Shaping a minibinder against a polyketide cyclase

A tryptophan on a helix of the target, a polyketide cyclase, offers a binder both a broad ring to lie against and a hydrogen-bond donor. The 71-residue minibinder studied here starts out using both. Nothing was measured: every structure and outcome below is a computed prediction.

Target sequence: MPQIAHFDLVSHWRLDAPVARVWRAITETEHWPRWWPGVVGVTRLNHGDESGVGRVQQITFRTGLGYRLHLVLEVTEVRREERLRAKAAGTLAGEGIWLMKQAAPDAGGHTDVTFVWRVTLPPGVLRWLAPVLGPVFRWNHRRVMRAGRMGLIQYLALMGG

Starting binder, the first working design: NDDDDARDRRDAATDLFRQIVEKLRRSPEGAAFLSSISKEEFLRLFALFMEPAFDPDNDEAFNAARDFLNQ

A model of the two together, with the target as the first chain:
Amino acid sequence: MPQIAHFDLVSHWRLDAPVARVWRAITETEHWPRWWPGVVGVTRLNHGDESGVGRVQQITFRTGLGYRLHLVLEVTEVRREERLRAKAAGTLAGEGIWLMKQAAPDAGGHTDVTFVWRVTLPPGVLRWLAPVLGPVFRWNHRRVMRAGRMGLIQYLALMGG
Amino acid sequence: NDDDDARDRRDAATDLFRQIVEKLRRSPEGAAFLSSISKEEFLRLFALFMEPAFDPDNDEAFNAARDFLNQ
């Protein structure tokens, strides 16, 4: 059997807000510490072009043990109010894709968000560890995204009134 | 019971991670990998592995680690 070379970690959020507001909250990453539990800071390292492609940011988050970890992300695709794609630097290479679509008004007008984080394992030891890394990545992804969903729901309610 | 249980789960997760690292060190490929990653990358792996210890209802990562160690 071939070893697993990647994991797609998928989350779905249903947000009672227009897509323009959701897009702003997700793309204005400097404000994530205001609503995403565990995110302690975001530092923009590069502004990118006019569309935002090439933007580089370091996200600092605190784990349950109190460690501060840094994730450096580069934006690779921007389609306003539809799609945001970014890739992570480092040995555990990863790529994140935010997808969003607003439902028609007669369906409630909510915004459905799908976030996919693809972790690609290089050949060698990391693929040997895949049976352990998969459950660890899945659990951590679920925890982080659940916290983010709950925080964003509250943030949008307070901001939108 | 609650503080002791949380500490026990953290200690168990730490011990499992230590055993995984030691298993890696015993192979040339694992030792090379551990030498190639930065301190930040190592801490990221440790932090990711430790996060399930804070969910008392989810043993999936622990079971996978134990299965790996028994190979």

1. What does p.Lys23Met do to predicted binding, given that binder Lys23 lies against target Trp128? It weakens it. No reliable pose emerges, and since methionine could also cover a ring, the cause is unclear.

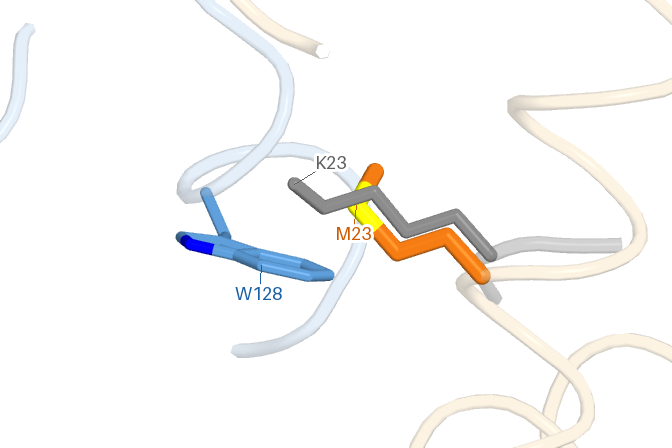
Binder change p.Lys23Met beside target Trp128, with the old side chain gray, the new one orange and the target blue. The close-ups each come from a single predicted structure, whose polar contacts are dashed; the text goes by what most predictions agree on, which may be fewer bonds.

2. Does p.Ile37His/p.Pro52Ile/p.Phe68Ile raise, lower or preserve modelled binding? Binder Ile37 touches target Thr91, Pro52 meets the target's Trp139, and Phe68 covers its Trp128, Leu129 and Val132. The variant lowers it. The binder's placement becomes uncertain, and no single change can be blamed.

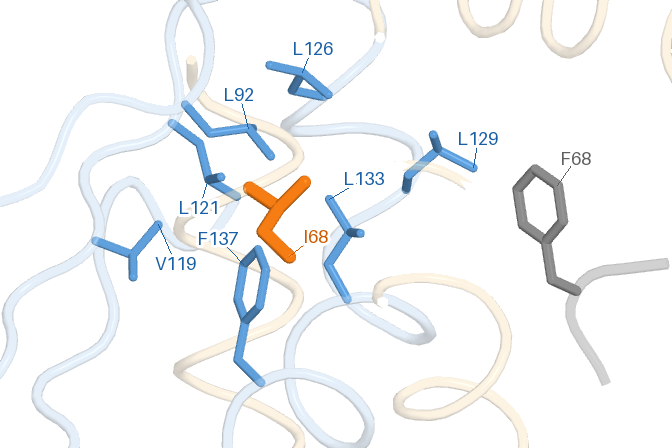
The p.Phe68Ile change, overlaid on the working pose, with target residues including Leu129, Leu133 and Phe137.

3. Suppose p.Phe54Ile/p.Glu60Arg/p.Ala65Leu were present. Binder Phe54 rests on target Gly64 and Leu65, Glu60 touches target Pro135 and pairs with Arg138, and Ala65 grazes target Val132. Would the predicted binder be poorer? Yes, and without a dependable pose. Repulsion between the new arginine and target Arg138 may contribute.

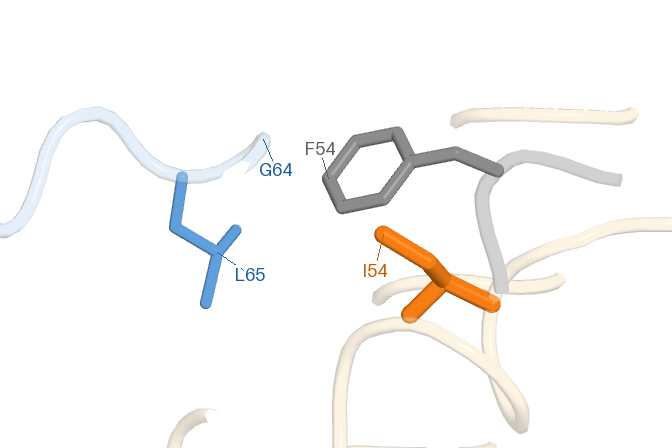
The p.Phe54Ile change, overlaid on the working pose, beside target Gly64 and Leu65.

4. Should you expect p.Glu51Arg to leave binding intact? Binder Glu51 touches target Thr63 and Trp139, hydrogen-bonds to the Gly64 backbone and forms a salt bridge with Arg143. Expect worse binding. No clear pose results, plausibly because arginine cannot accept that hydrogen bond and brings like charges together.

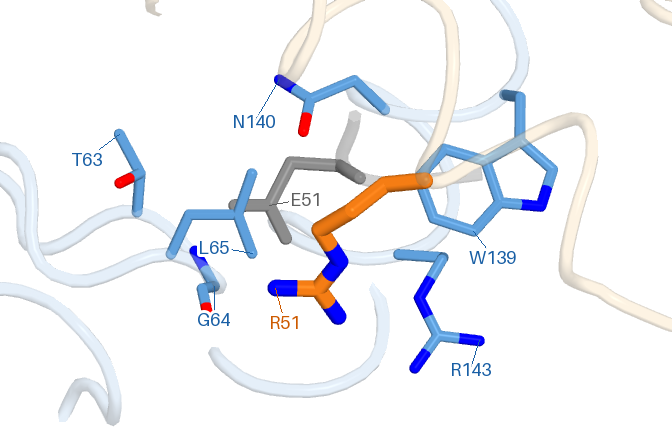
The p.Glu51Arg change among target Thr63, Gly64, Trp139 and Arg143.

5. How does p.Glu41Gln/p.Met50Val/p.Phe68Asp affect computed binding strength? Binder Glu41 hydrogen-bonds to target Thr91, Met50 touches target Leu65, and Phe68 covers the patch around target Trp128. Strength decreases, and the pose is unresolved. A carboxylate on that nonpolar patch is one suspect.

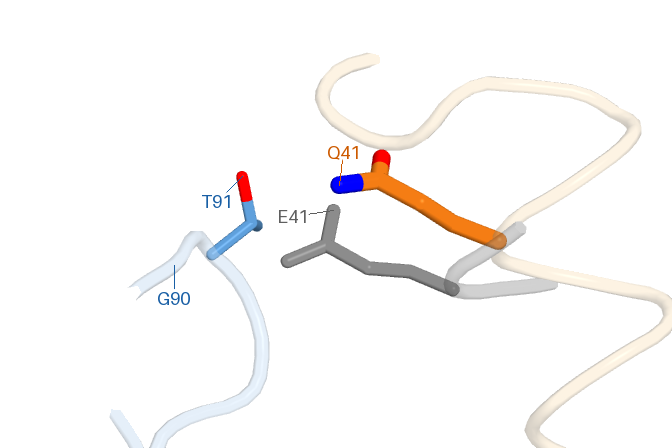
The p.Glu41Gln change near target Gly90 and Thr91.

6. Does p.Gly30Val/p.Glu60Gln/p.Phe68Asp raise, lower or preserve predicted binding? Binder Gly30 brushes target Val125, Glu60 pairs with target Arg138, and Phe68 lies by target Trp128. It lowers it, leaving no trustworthy pose. Losing a charge pair and burying an acid could both cost something.

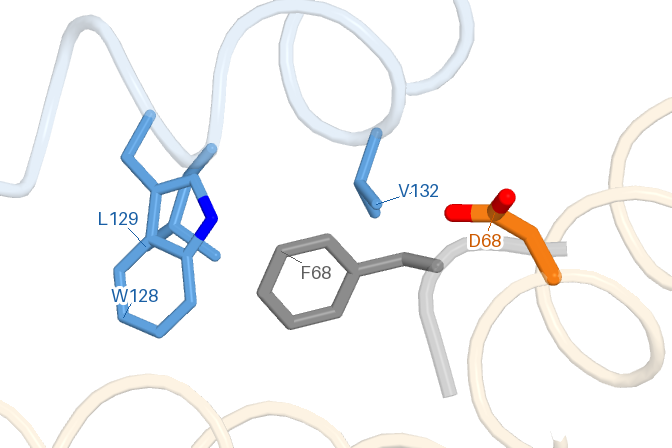
The p.Phe68Asp change, overlaid on the working pose, facing target Trp128, Leu129 and Val132.

7. Would p.Phe33Ile/p.Asp55Asn/p.Phe68Tyr make a poorer binder? Binder Phe33 contacts target Val125 and Leu126, Asp55 hydrogen-bonds to target Trp139, and Phe68 sits against target Trp128. Yes, a poorer one is predicted. Each change is chemically modest, and with no settled pose the contacts offer no explanation.

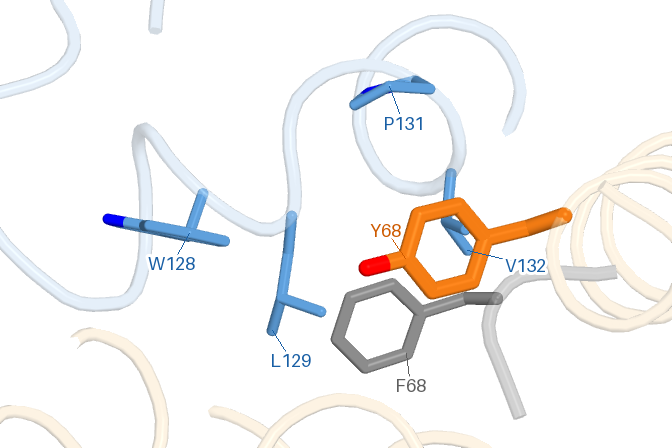
The p.Phe68Tyr change beside target Trp128, Leu129, Pro131 and Val132.

8. Should you expect p.Leu24Asp/p.Glu41Asp/p.Arg44Lys to alter binding? Binder Leu24 nestles among target Val125, Trp128 and Leu129, Glu41 bonds to target Thr91, and Arg44 meets target Leu69 and the His70 backbone. Predicted binding worsens, with no firm placement. Charge at the greasy position 24 is a likely, though unisolated, cause.

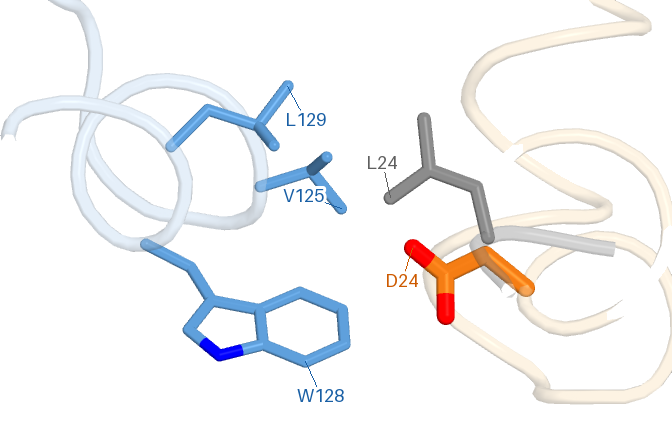
The p.Leu24Asp change, overlaid on the working pose, among target Val125, Trp128 and Leu129.

9. What is the impact of p.Glu41Arg alone, where binder Glu41 hydrogen-bonds to both the side chain and backbone of target Thr91? Modelled binding weakens. The pose is uncertain, but a long, positive side chain may fit poorly against this loop.

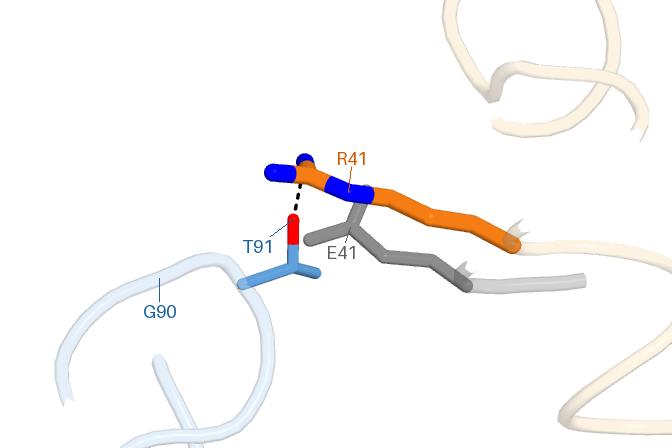
The p.Glu41Arg change near target Gly90 and Thr91.

10. Does p.Ala65Leu raise, lower or preserve computed binding, when binder Ala65, in the fourth helix, only just reaches target Val132? It lowers it. No convincing pose remains, perhaps because leucine needs more room than the facing helices allow.

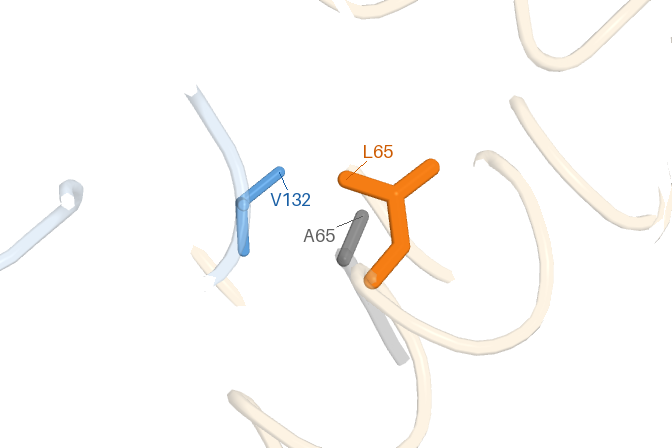
The p.Ala65Leu change opposite target Val132.

11. Suppose p.Leu45Asp replaced the third-helix leucine that leans on target Leu92. Would the binder be poorer? Yes, by prediction, and it cannot be placed reliably. Aspartate probably pays heavily for shedding water in such nonpolar surroundings.

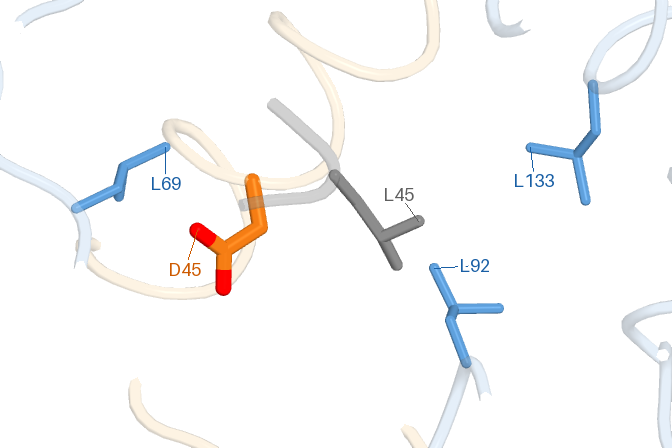
The p.Leu45Asp change, overlaid on the working pose, with target Leu69, Leu92 and Leu133.

12. Should you expect p.Phe54Leu to leave binding intact, when binder Phe54, late in the third helix, rests on target Gly64 and Leu65? Predicted binding improves greatly, and this variant becomes the working design. Leu54 itself holds no steady contact. Binder Ala47, Leu48 and Glu51 gain contacts with target Tyr67, Val136 and Gly64, respectively, while binder Glu41, Leu45 and Phe46 lose theirs with target Thr91, Leu92 and Tyr67. The smaller side chain may let the helix reseat. Size may not be everything, since isoleucine here belongs to a poorer variant, albeit with other changes.

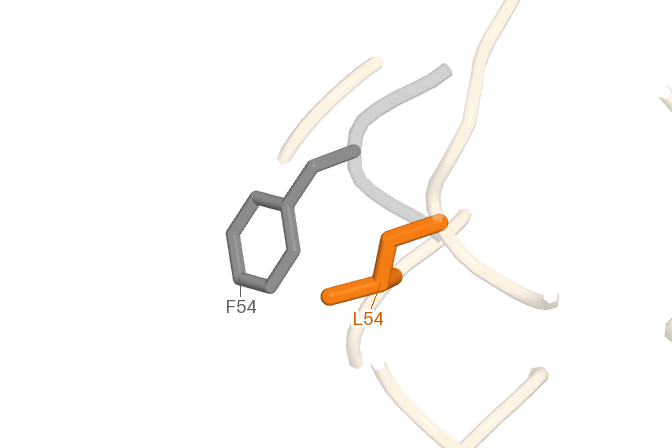
The p.Phe54Leu change, with the old binder overlaid on the new pose and no target residue close enough to draw.

13. What does p.Glu41Thr/p.Arg44Glu/p.Phe68Val do to modelled binding strength? Binder Glu41 now has no stable partner, Arg44 touches target Leu69, and Phe68 covers target Trp128, Leu129 and Val132. Strength increases, and all three changes join the working design. Thr41 reaches target Thr91, Glu44 keeps target Leu69, and Val68 keeps target Trp128 and Val132. Binder Phe46 regains target Tyr67, and binder Leu48 trades target Val136 for Asn140, hydrogen-bonding to it through its own backbone. Shorter side chains may allow a snugger fit, but none earns the credit alone.

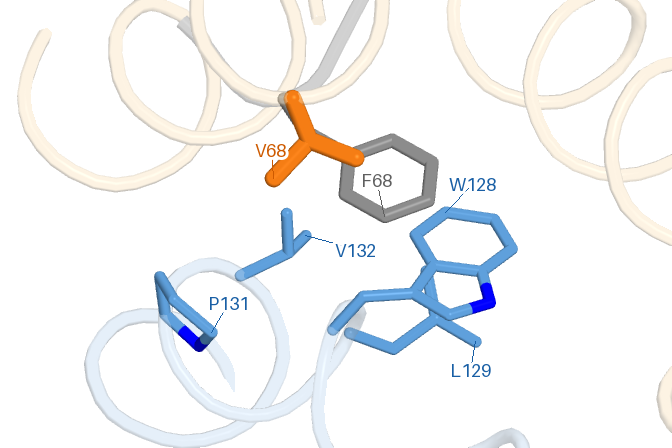
The p.Phe68Val change beside target Trp128, Leu129, Pro131 and Val132.

14. Does p.Glu44Asn raise, lower or preserve predicted binding, given that binder Glu44 lies along target Leu69? It lowers it sharply. Asn44 keeps that contact, but binder Glu51 loses target Asn140, and binder Leu54 loses target Gly64 and Trp139, which it touches in the working design. Gains, including a salt bridge from binder Glu51 to target Arg143, do not compensate. The change seems to shift the far end of the helix.

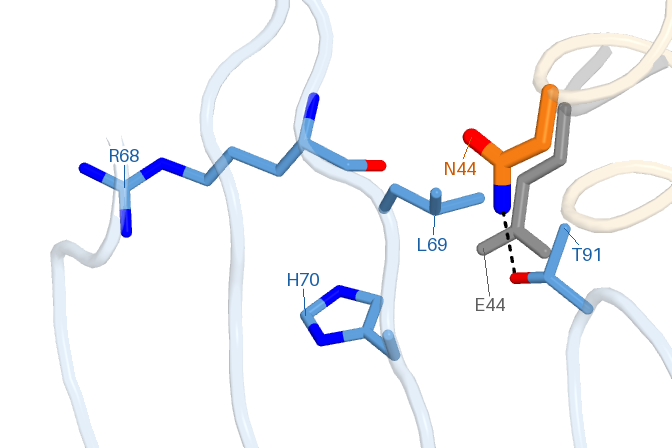
The p.Glu44Asn change among target Arg68, Leu69, His70 and Thr91.

15. Suppose p.Thr41Phe/p.Glu44Lys/p.Glu60Gly were present. Binder Thr41 touches target Thr91, Glu44 meets target Leu69, and Glu60 engages target Pro135 and Arg138. Would the predicted binder be poorer? Yes, far poorer, with no credible pose. Added bulk, a reversed charge and a lost salt bridge could each contribute.

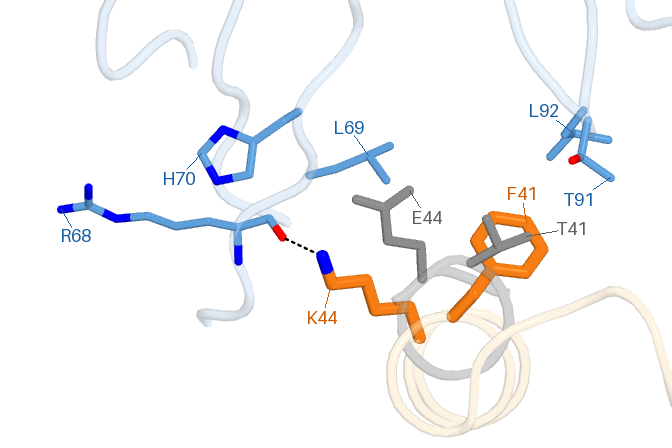
The p.Thr41Phe/p.Glu44Lys changes near target Arg68, Leu69, His70, Thr91 and Leu92.

16. Should you expect p.Glu40His to leave binding intact, when binder Glu40 now only skims target His70? Expect much worse binding. His40 settles against target His70, and binder Asp55 gains a hydrogen bond to target Trp139. Yet binder Glu51 again loses target Asn140, and binder Leu54 loses target Gly64 and Trp139, suggesting that these distant contacts outweigh the gains.

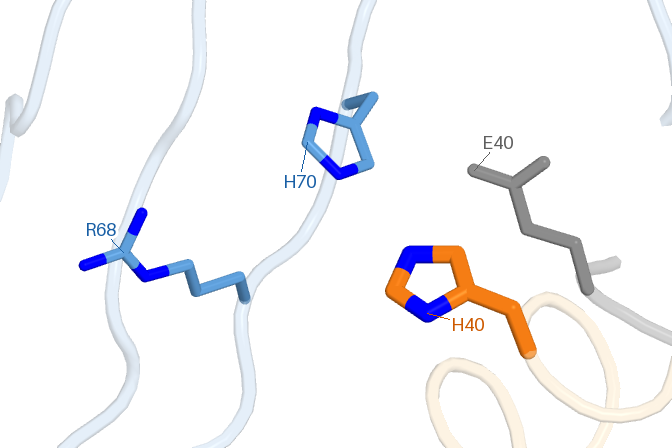
The p.Glu40His change beside target Arg68 and His70.

The best design overall is variant 13, which carries p.Glu41Thr/p.Arg44Glu/p.Phe54Leu/p.Phe68Val and is predicted to bind far better than the start, with a well-defined interface.

Final sequence: NDDDDARDRRDAATDLFRQIVEKLRRSPEGAAFLSSISKETFLELFALFMEPALDPDNDEAFNAARDVLNQ

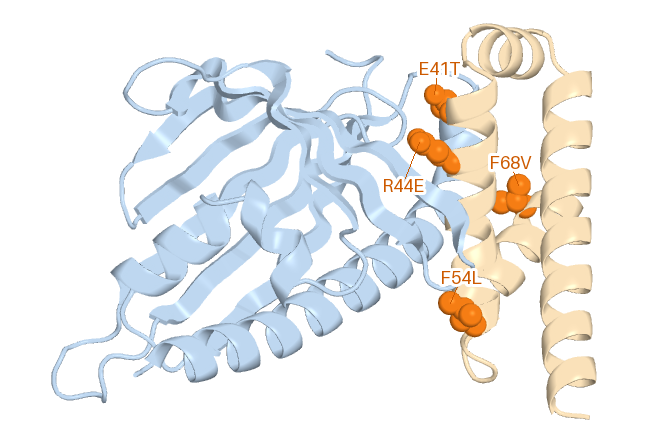
The final complex, with the target pale blue, the binder pale orange and side chains that differ from the start as orange spheres.

The predictions favor a binder whose third helix sits between the target's Gly64 loop and its Trp139 helix. Binder Glu51 supplies a hydrogen-bond acceptor for target Thr63 and the loop backbone, while binder Pro52, Leu54, Asp55 and Asn58 surround the tryptophan. Binder Leu48 spans target Leu69, Phe137 and Asn140, and an acidic Glu60 pairs with target Arg138. In the binder, leucine is preferred to phenylalanine at 54 and glutamate to asparagine at 44, with a compact threonine fitting at 41.

Along the target's greasy stretch from Val125 to Val136, the predictions favor nonpolar side chains at binder positions 24, 33, 49 and 68, with a small alanine at 65. They disfavor aspartate at nonpolar sites, most clearly binder position 45, as well as arginine at 41 or 51, methionine at 23 and histidine at 40. A new local contact appears to be a poor trade if it loosens the fit around target Gly64 and Trp139.